# Side-chain replacements in a minibinder against a bacterial N-acetyltransferase

A phenylalanine projects from a helix of bacterial 2,3,4,5-tetrahydropyridine-2,6-dicarboxylate N-acetyltransferase, flanked by two methionines and a lysine. A 94-residue minibinder is modelled against this largely hydrophobic surface. All structures and outcomes described here are computed, and none is measured.

Target sequence: MIKRLFLKLTFHILKTFLKPLDGRMPRFYMMGYNFILKMVGVKMNGLPRYISTQVRFDDFNKIYLSERVVISEKVILLTHDYSLTTGLIALNKKPDTDLAFKKEIHIGRNVFIGMGAIIMPGTIIHDNVVIGAGSVVRGTIDSDAVVIGNPAQIIGKLTEKALRWEQHMESSLIKKDRI

Starting binder sequence: GEFDRERYEELVREQDRQVERLERRSRNPEAARLLRRLLDILVEAFTANAEETARLARREGGDAGVDFFEFFVILILRLLTGLLIRFFASLVSS

Here is the predicted structure of the unmutated complex.
């Protein structure tokens, strides 16, 4: 208990030192953020491309991130759900304490999670997925998908949509950042 | 450009010596034990991830990436341990 609380406090302090690098030195920003996320227990397979300091993490040690993941600001990664207690009370049960489901979140390689999305406990997102802004995602999302909504629905294959996007890249206004 | 493990380990030993000196002068053994525990937690967390992150930093940014990571880790560990020691100094030294 004390170790977890101390490292969480340390994590929030260190985020303050990272904020000036956000947007100015994205590669170094993410190397530093990767380090402090691993320090507090987030599991990594490779280096995420970008995670906003405004992302909210529930249980760090139940979150698995992979290479080239992008998590936009105000995304919430939920790993516990106390609604179980409310349900038990509605069934006229009297639990001694509040009870929660605790489930992992797994995010595969090359996943983009749009601003304000909510990732529910137990969600598994496979490789090459785009989650639209504000989506509420649960369950398993297979590879090569674009997903939007609440509840989130697959609206197409990412590779198919990317081909259409590529056909329109002759537009001179496409911003390019280092991959 | 290579992560300087010797420099990192010397930093860790320096912080350990500072805490050890405070422990010997302590008039509050419970505070001294907490300080030691928090230092050990911090050092363990930093050490466990430093080499893996250095490899990723080299992959992504070569020598400059490793140099930045080394600077970041050393600076942050020194700042955090310094704050920890200063916060506890009056509790364990008086």

The binder's second and third helices surround that phenylalanine, the target's Phe35, and extend toward its Phe6 at one end and its Glu67 at the other. Each variant carries one replacement in the binder and is compared with the working design, the best so far, which is initially the starting sequence.

## F72L

Phe72, in the binder's third helix, rests against the target's Leu18, Gly32 and Ile36. With F72L in place, the binder is predicted to bind worse, and it cannot be positioned reliably. A target glycine leaves room for a broad ring, which the smaller leucine probably fills less well.

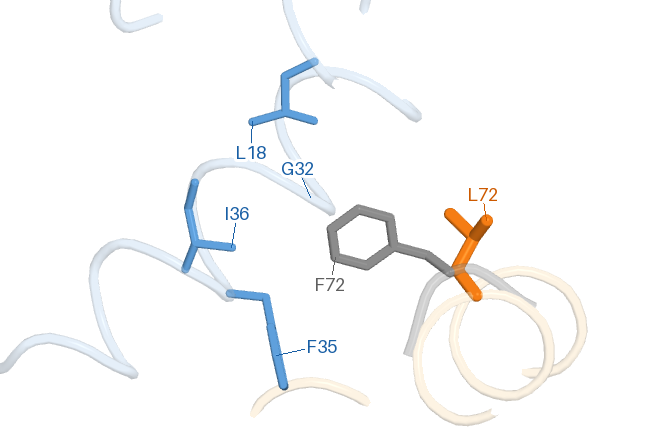
F72L beside the target's Leu18, Gly32, Phe35 and Ile36, with the old side chain gray, the new one orange and target residues blue. Here and below, any dashes link polar atoms that lie close in one sampled model; the discussion ignores those that don't recur across predictions.

## L56Y

Leu56, in the second helix, only grazes Gly46 in a target loop. L56Y renders the binder less sticky in the prediction. The complex becomes too uncertain to assign contacts, though a rigid aromatic ring may be hard to accommodate beside the loop.

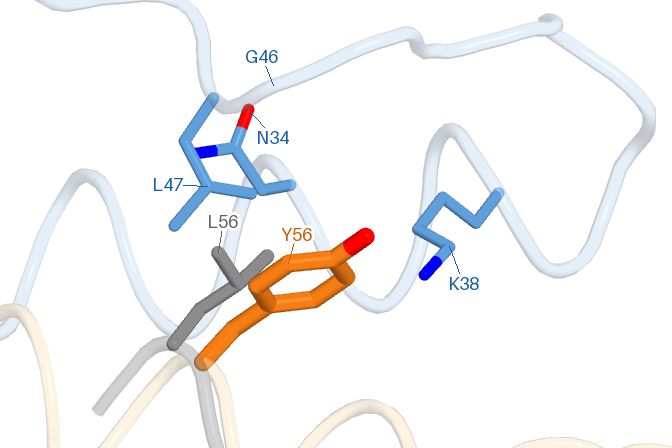
L56Y with the target's Asn34, Lys38, Gly46 and Leu47.

## L38A

Leu38, earlier in the same helix, lies against the target's Phe6. The L38A variant's predicted affinity decreases, and no dependable arrangement emerges. Alanine's methyl group presumably falls short of the ring that leucine covers.

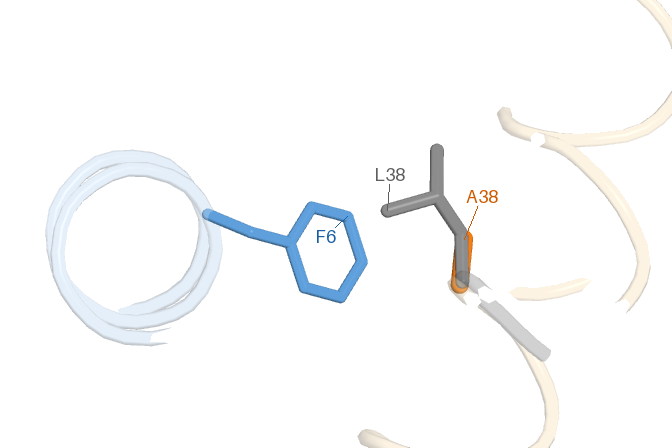
L38A with the target's Phe6.

## E44M

The second helix's Glu44 makes marginal contact with the target's Lys3. With E44M in place, the binder is expected to bind far worse, and its placement becomes uncertain. The replacement may remove a favorable attraction to the lysine, but so faint a contact does not explain so large a loss.

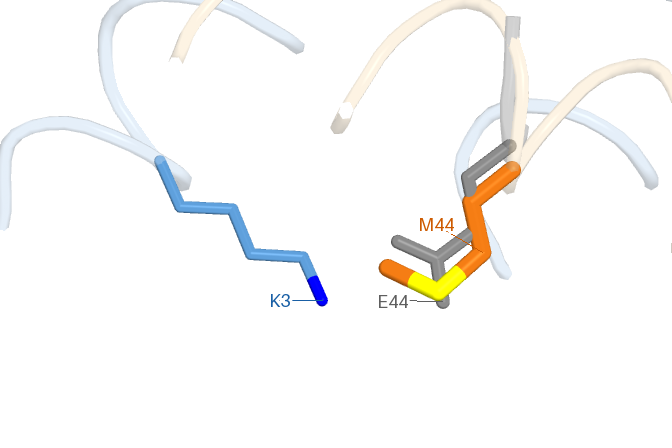
E44M with the target's Lys3.

## I41M

One turn away, Ile41 nestles among the target's Lys3, Phe6 and Leu7. I41M lowers the binder's computed stickiness and leaves the docking unresolved. Both residues are hydrophobic, which suggests that the site prefers the compact, branched shape of isoleucine.

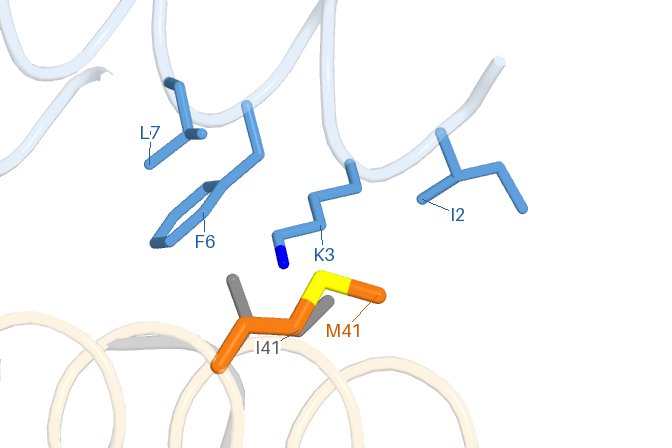
I41M with the target's Ile2, Lys3, Phe6 and Leu7.

## L80A

Leu80, in the third helix, meets the target's Thr10 and Leu14. Predicted affinity falls in the L80A variant, for which no trustworthy complex is obtained. Shortening the side chain probably sacrifices nonpolar contact with this target helix and may also loosen the binder's own packing.

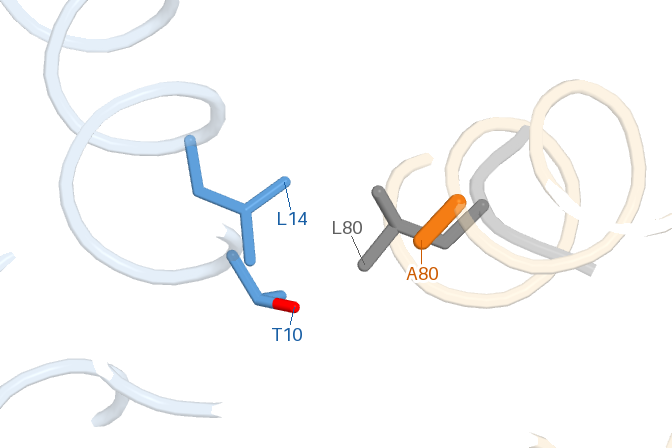
L80A with the target's Thr10 and Leu14.

## L38V

Valine now replaces Leu38, the binder's contact with the target's Phe6. With L38V in place, the binder is modelled as binding far worse, without a settled orientation. Valine is shorter than leucine, and its branch next to the backbone suits helices poorly. That additional cost could explain why it fares worse than the still smaller alanine.

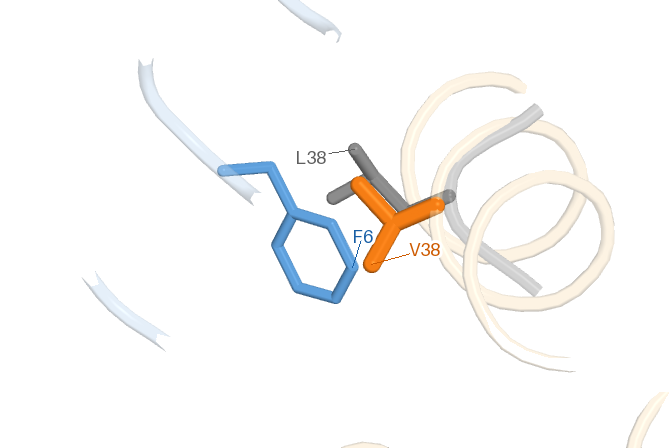
L38V with the target's Phe6.

## A64G

Ala64, in the loop between the second and third helices, brushes the target's Phe28. A64G leaves the binder about as sticky as before in the prediction. Glycine keeps the same glancing contact, so the methyl group appears to contribute little. The working design retains alanine.

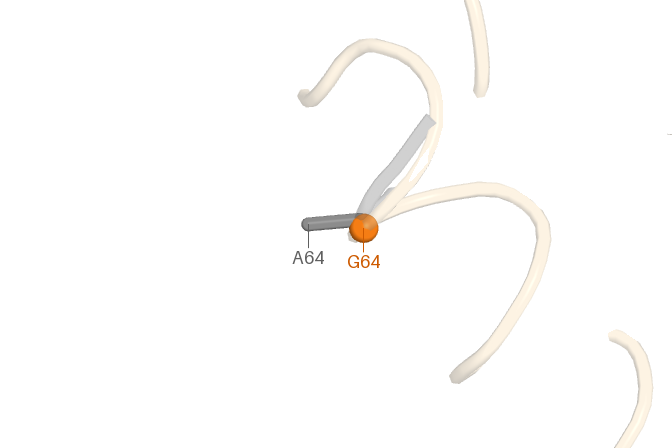
A64G, with no target residue close enough to be drawn.

## F46Y

Phe46, in the second helix, presses against the target's Phe35 and Met39. The F46Y variant's computed affinity drops sharply, and its position on the target is no longer well defined. Tyrosine adds only a hydroxyl, but in these nonpolar surroundings that group would probably be crowded and lack a hydrogen-bond partner.

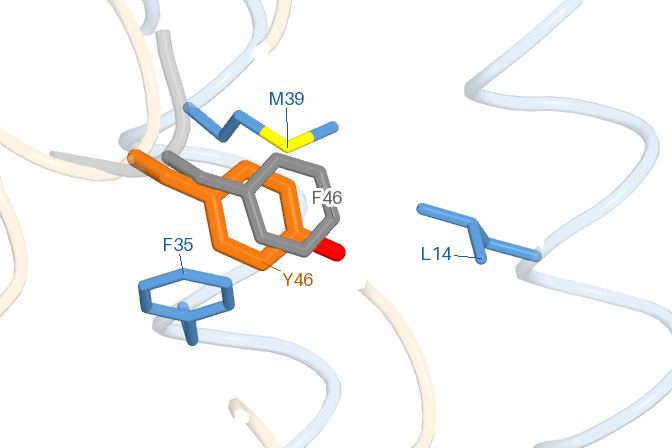
F46Y with the target's Leu14, Phe35 and Met39.

## E44R

This replacement reverses the charge of Glu44, at the margin of the target's Lys3. With E44R in place, the binder is predicted to bind worse and has no reliable placement. Repulsion from the lysine is plausible, yet neutral methionine costs more, so charge alone cannot account for both variants.

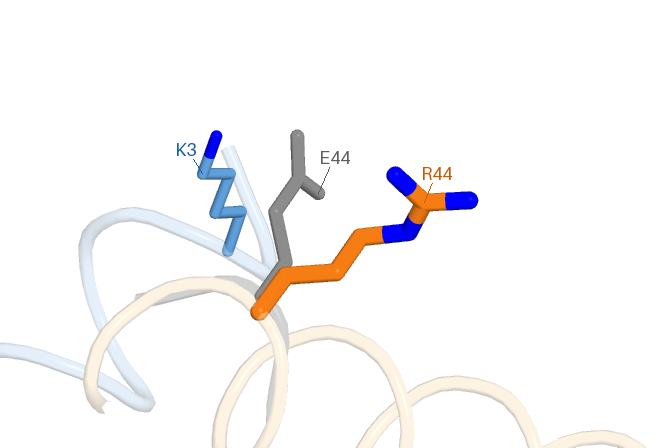
E44R with the target's Lys3.

## I41W

Tryptophan takes the place of Ile41 among the target's Lys3, Phe6 and Leu7. I41W makes the modelled binder less sticky, and the interface cannot be described with confidence. The indole may be too large for the space. Together with I41M, this suggests that shape matters here beyond hydrophobicity. The working design is still the starting sequence.

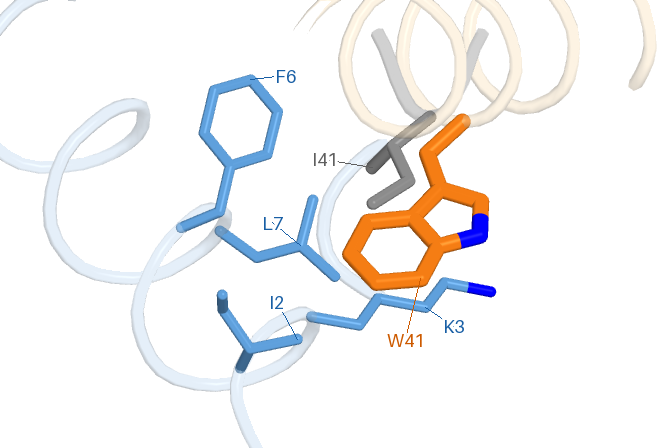
I41W with the target's Ile2, Lys3, Phe6 and Leu7.

## E60Q

Glu60, near the end of the second helix, touches the target's Leu47 and lies close to its negatively charged Glu67. The E60Q variant's predicted affinity increases. Gln60 keeps the Leu47 contact, and the binder's Ile76 gains one with the target's Phe35. Glutamine is nearly the same size as glutamate but neutral, so relief of repulsion is the likely cause. This variant becomes the working design.

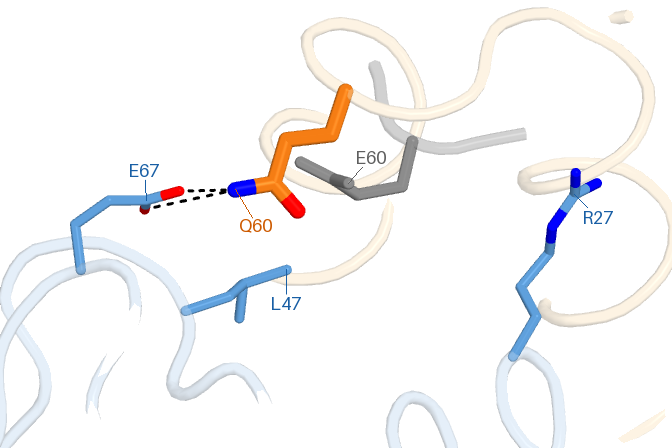
E60Q with the target's Arg27, Leu47 and Glu67.

## E52W

Glu52, in the second helix, forms a salt bridge with the target's Lys38. With E52W in place, the binder is expected to bind better. Trp52 lies against the target's Lys38, Met44 and Leu47. Elsewhere the binder's Ala45 reaches the target's Met39, while its Val73 and Ile76 lose contact with Phe35.

An exposed salt bridge is often worth little because water competes for both charges. Covering the lysine's hydrocarbon stem and its nonpolar neighbors with an indole probably yields more. E52W joins E60Q in the working design.

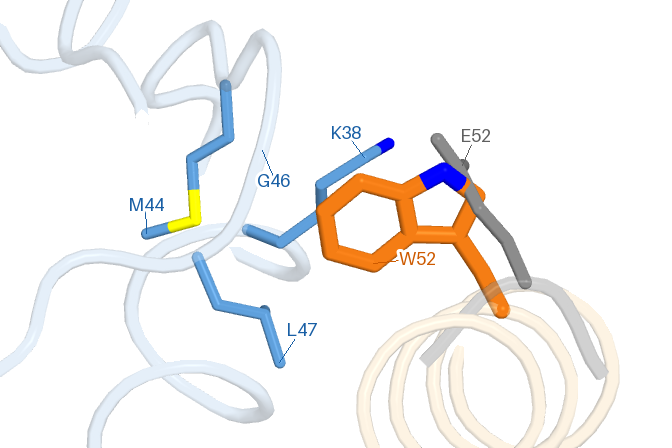
E52W with the target's Lys38, Met44, Gly46 and Leu47.

## A32I

Ala32, early in the binder's second helix, has no persistent contact with the target. A32I renders the binder stickier in the prediction. Ile32 also stays out of the interface, although the binder's Val73 recovers its contact with the target's Phe35. An effect on the binder's internal packing is possible, but the contacts do not establish a cause. The replacement is carried forward.

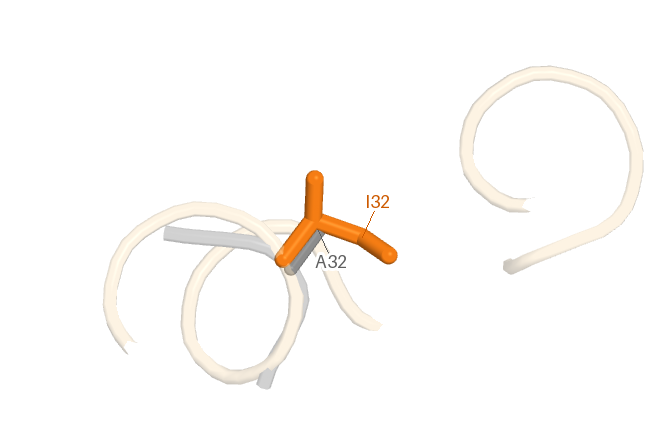
A32I, with no target residue near enough to be shown.

## L84Y

Leu84, in the third helix, skims the target's Phe6. The L84Y variant's modelled affinity decreases greatly, and no credible docking is found. The old contact is too slight to explain this, though the larger, more polar tyrosine might disturb the packing around Phe6. Leucine stays.

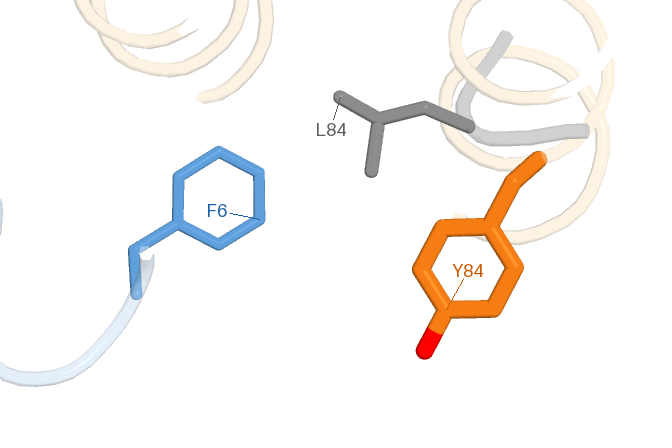
L84Y near the target's Phe6, with the variant laid onto the earlier design's pose.

## L38E

Glutamate is substituted for Leu38, which still lies against the target's Phe6. With L38E in place, the binder is predicted to bind far worse. Glu38 makes no lasting target contact, and the binder's Ile41 loses the target's Lys3, Phe6 and Leu7, while its Phe72 picks up the target's Phe17.

A carboxylate is costly to bury against an aromatic face, and this end of the helix appears to pull away. Like alanine and valine, glutamate seems unable to supply leucine's nonpolar reach, and the replacement is discarded.

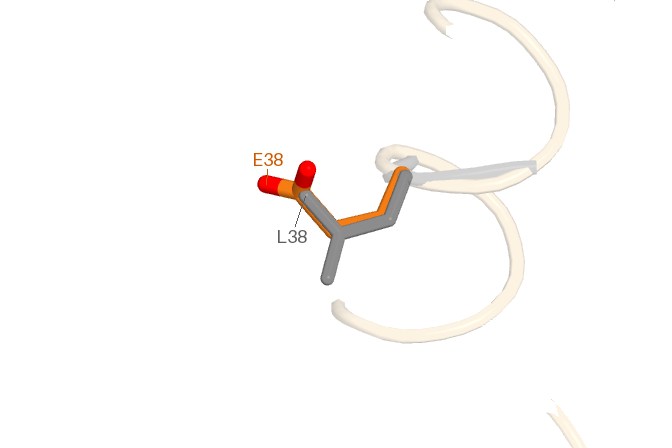
L38E, with the old binder laid onto the new pose and no target residue close enough to be drawn.

## G61D

Gly61, at the end of the second helix, has no regular partner on the target. G61D raises the binder's computed stickiness. Asp61 forms both a salt bridge and a backbone hydrogen bond with the target's Arg27.

Next door, the binder's Gln60 gives up a hydrogen bond to the target's Glu67 for one to the backbone of Leu47, and settles against Gly46 and Glu67. The binder's Leu56 loses contact with that glycine. Pairing with the arginine probably anchors this end of the helix, and G61D enters the working design.

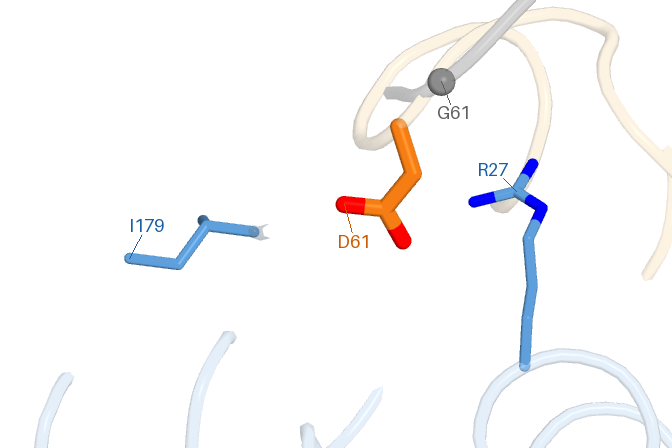
G61D with the target's Arg27 and Ile179.

## R37E

In the working design, the second helix's Arg37 only just reaches the target's Ile2. The R37E variant's predicted affinity decreases. Glu37 keeps that faint contact, and the binder's Phe69 gains one with the target's Gly32. However, the distant Gln60 loses its contacts with the target's Gly46, Leu47 and Glu67, including the backbone hydrogen bond. The local contacts do not explain this shift, and arginine is retained.

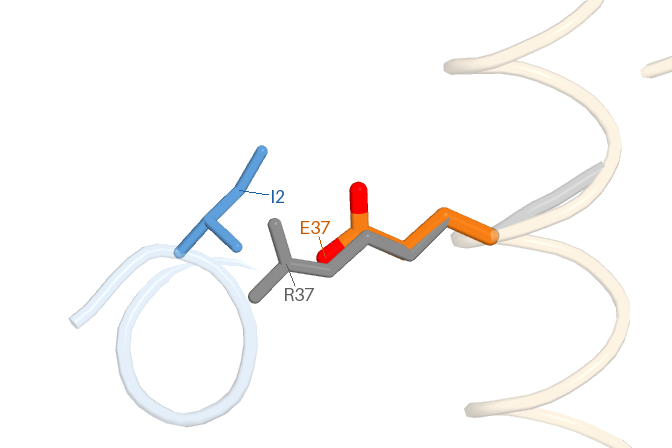
R37E with the target's Ile2.

## The resulting design

The best design overall is A32I/E52W/E60Q/G61D. It is predicted to bind far better than the starting binder, and its interface is modelled with confidence.

Final binder sequence: GEFDRERYEELVREQDRQVERLERRSRNPEAIRLLRRLLDILVEAFTANAEWTARLARRQDGDAGVDFFEFFVILILRLLTGLLIRFFASLVSS

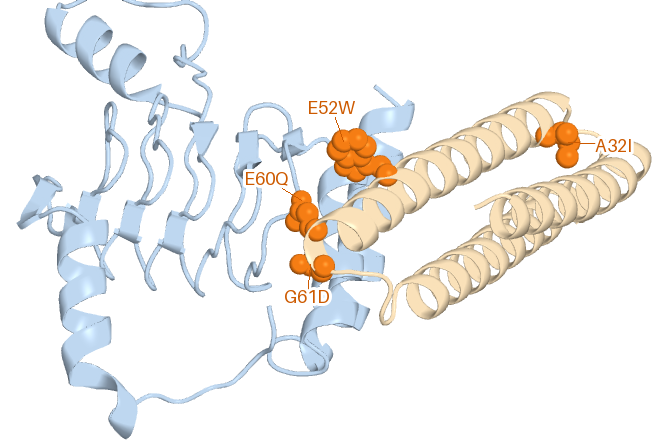
The final complex, with the target pale blue, the binder pale orange and side chains that differ from the start as orange spheres.

## What the target wants from a binder

The predictions favor a close-fitting, largely nonpolar core around the target's Phe35, supplied by the binder's Phe46, Asn49, Ala50, Thr53, Phe69 and Val73. Of these, only Phe46 is tested, and it is preferred without a hydroxyl. Phenylalanine is also favored over leucine at binder position 72, which in the final model rests against the target's Phe28.

Around the target's Phe6 and Leu7, the predictions favor leucine at binder position 38 and isoleucine at 41. Shorter or charged side chains at 38, and methionine or tryptophan at 41, are best avoided. Peripheral positions also matter: the binder's Arg37, Glu44, Leu56, Leu80 and Leu84 all outperform their tested replacements, and both leucine-to-tyrosine changes lower predicted affinity.

The predicted gains at the interface lie toward the end of the second helix. They favor a large aromatic at binder position 52 over the target's Lys38, a neutral amide at 60 in place of an acid beside the target's Glu67, and an acid at 61 facing the target's Arg27. Isoleucine at binder position 32 appears to help indirectly. Negative charge is thus disfavored at one position and favored at the very next, in keeping with the target residue that each faces.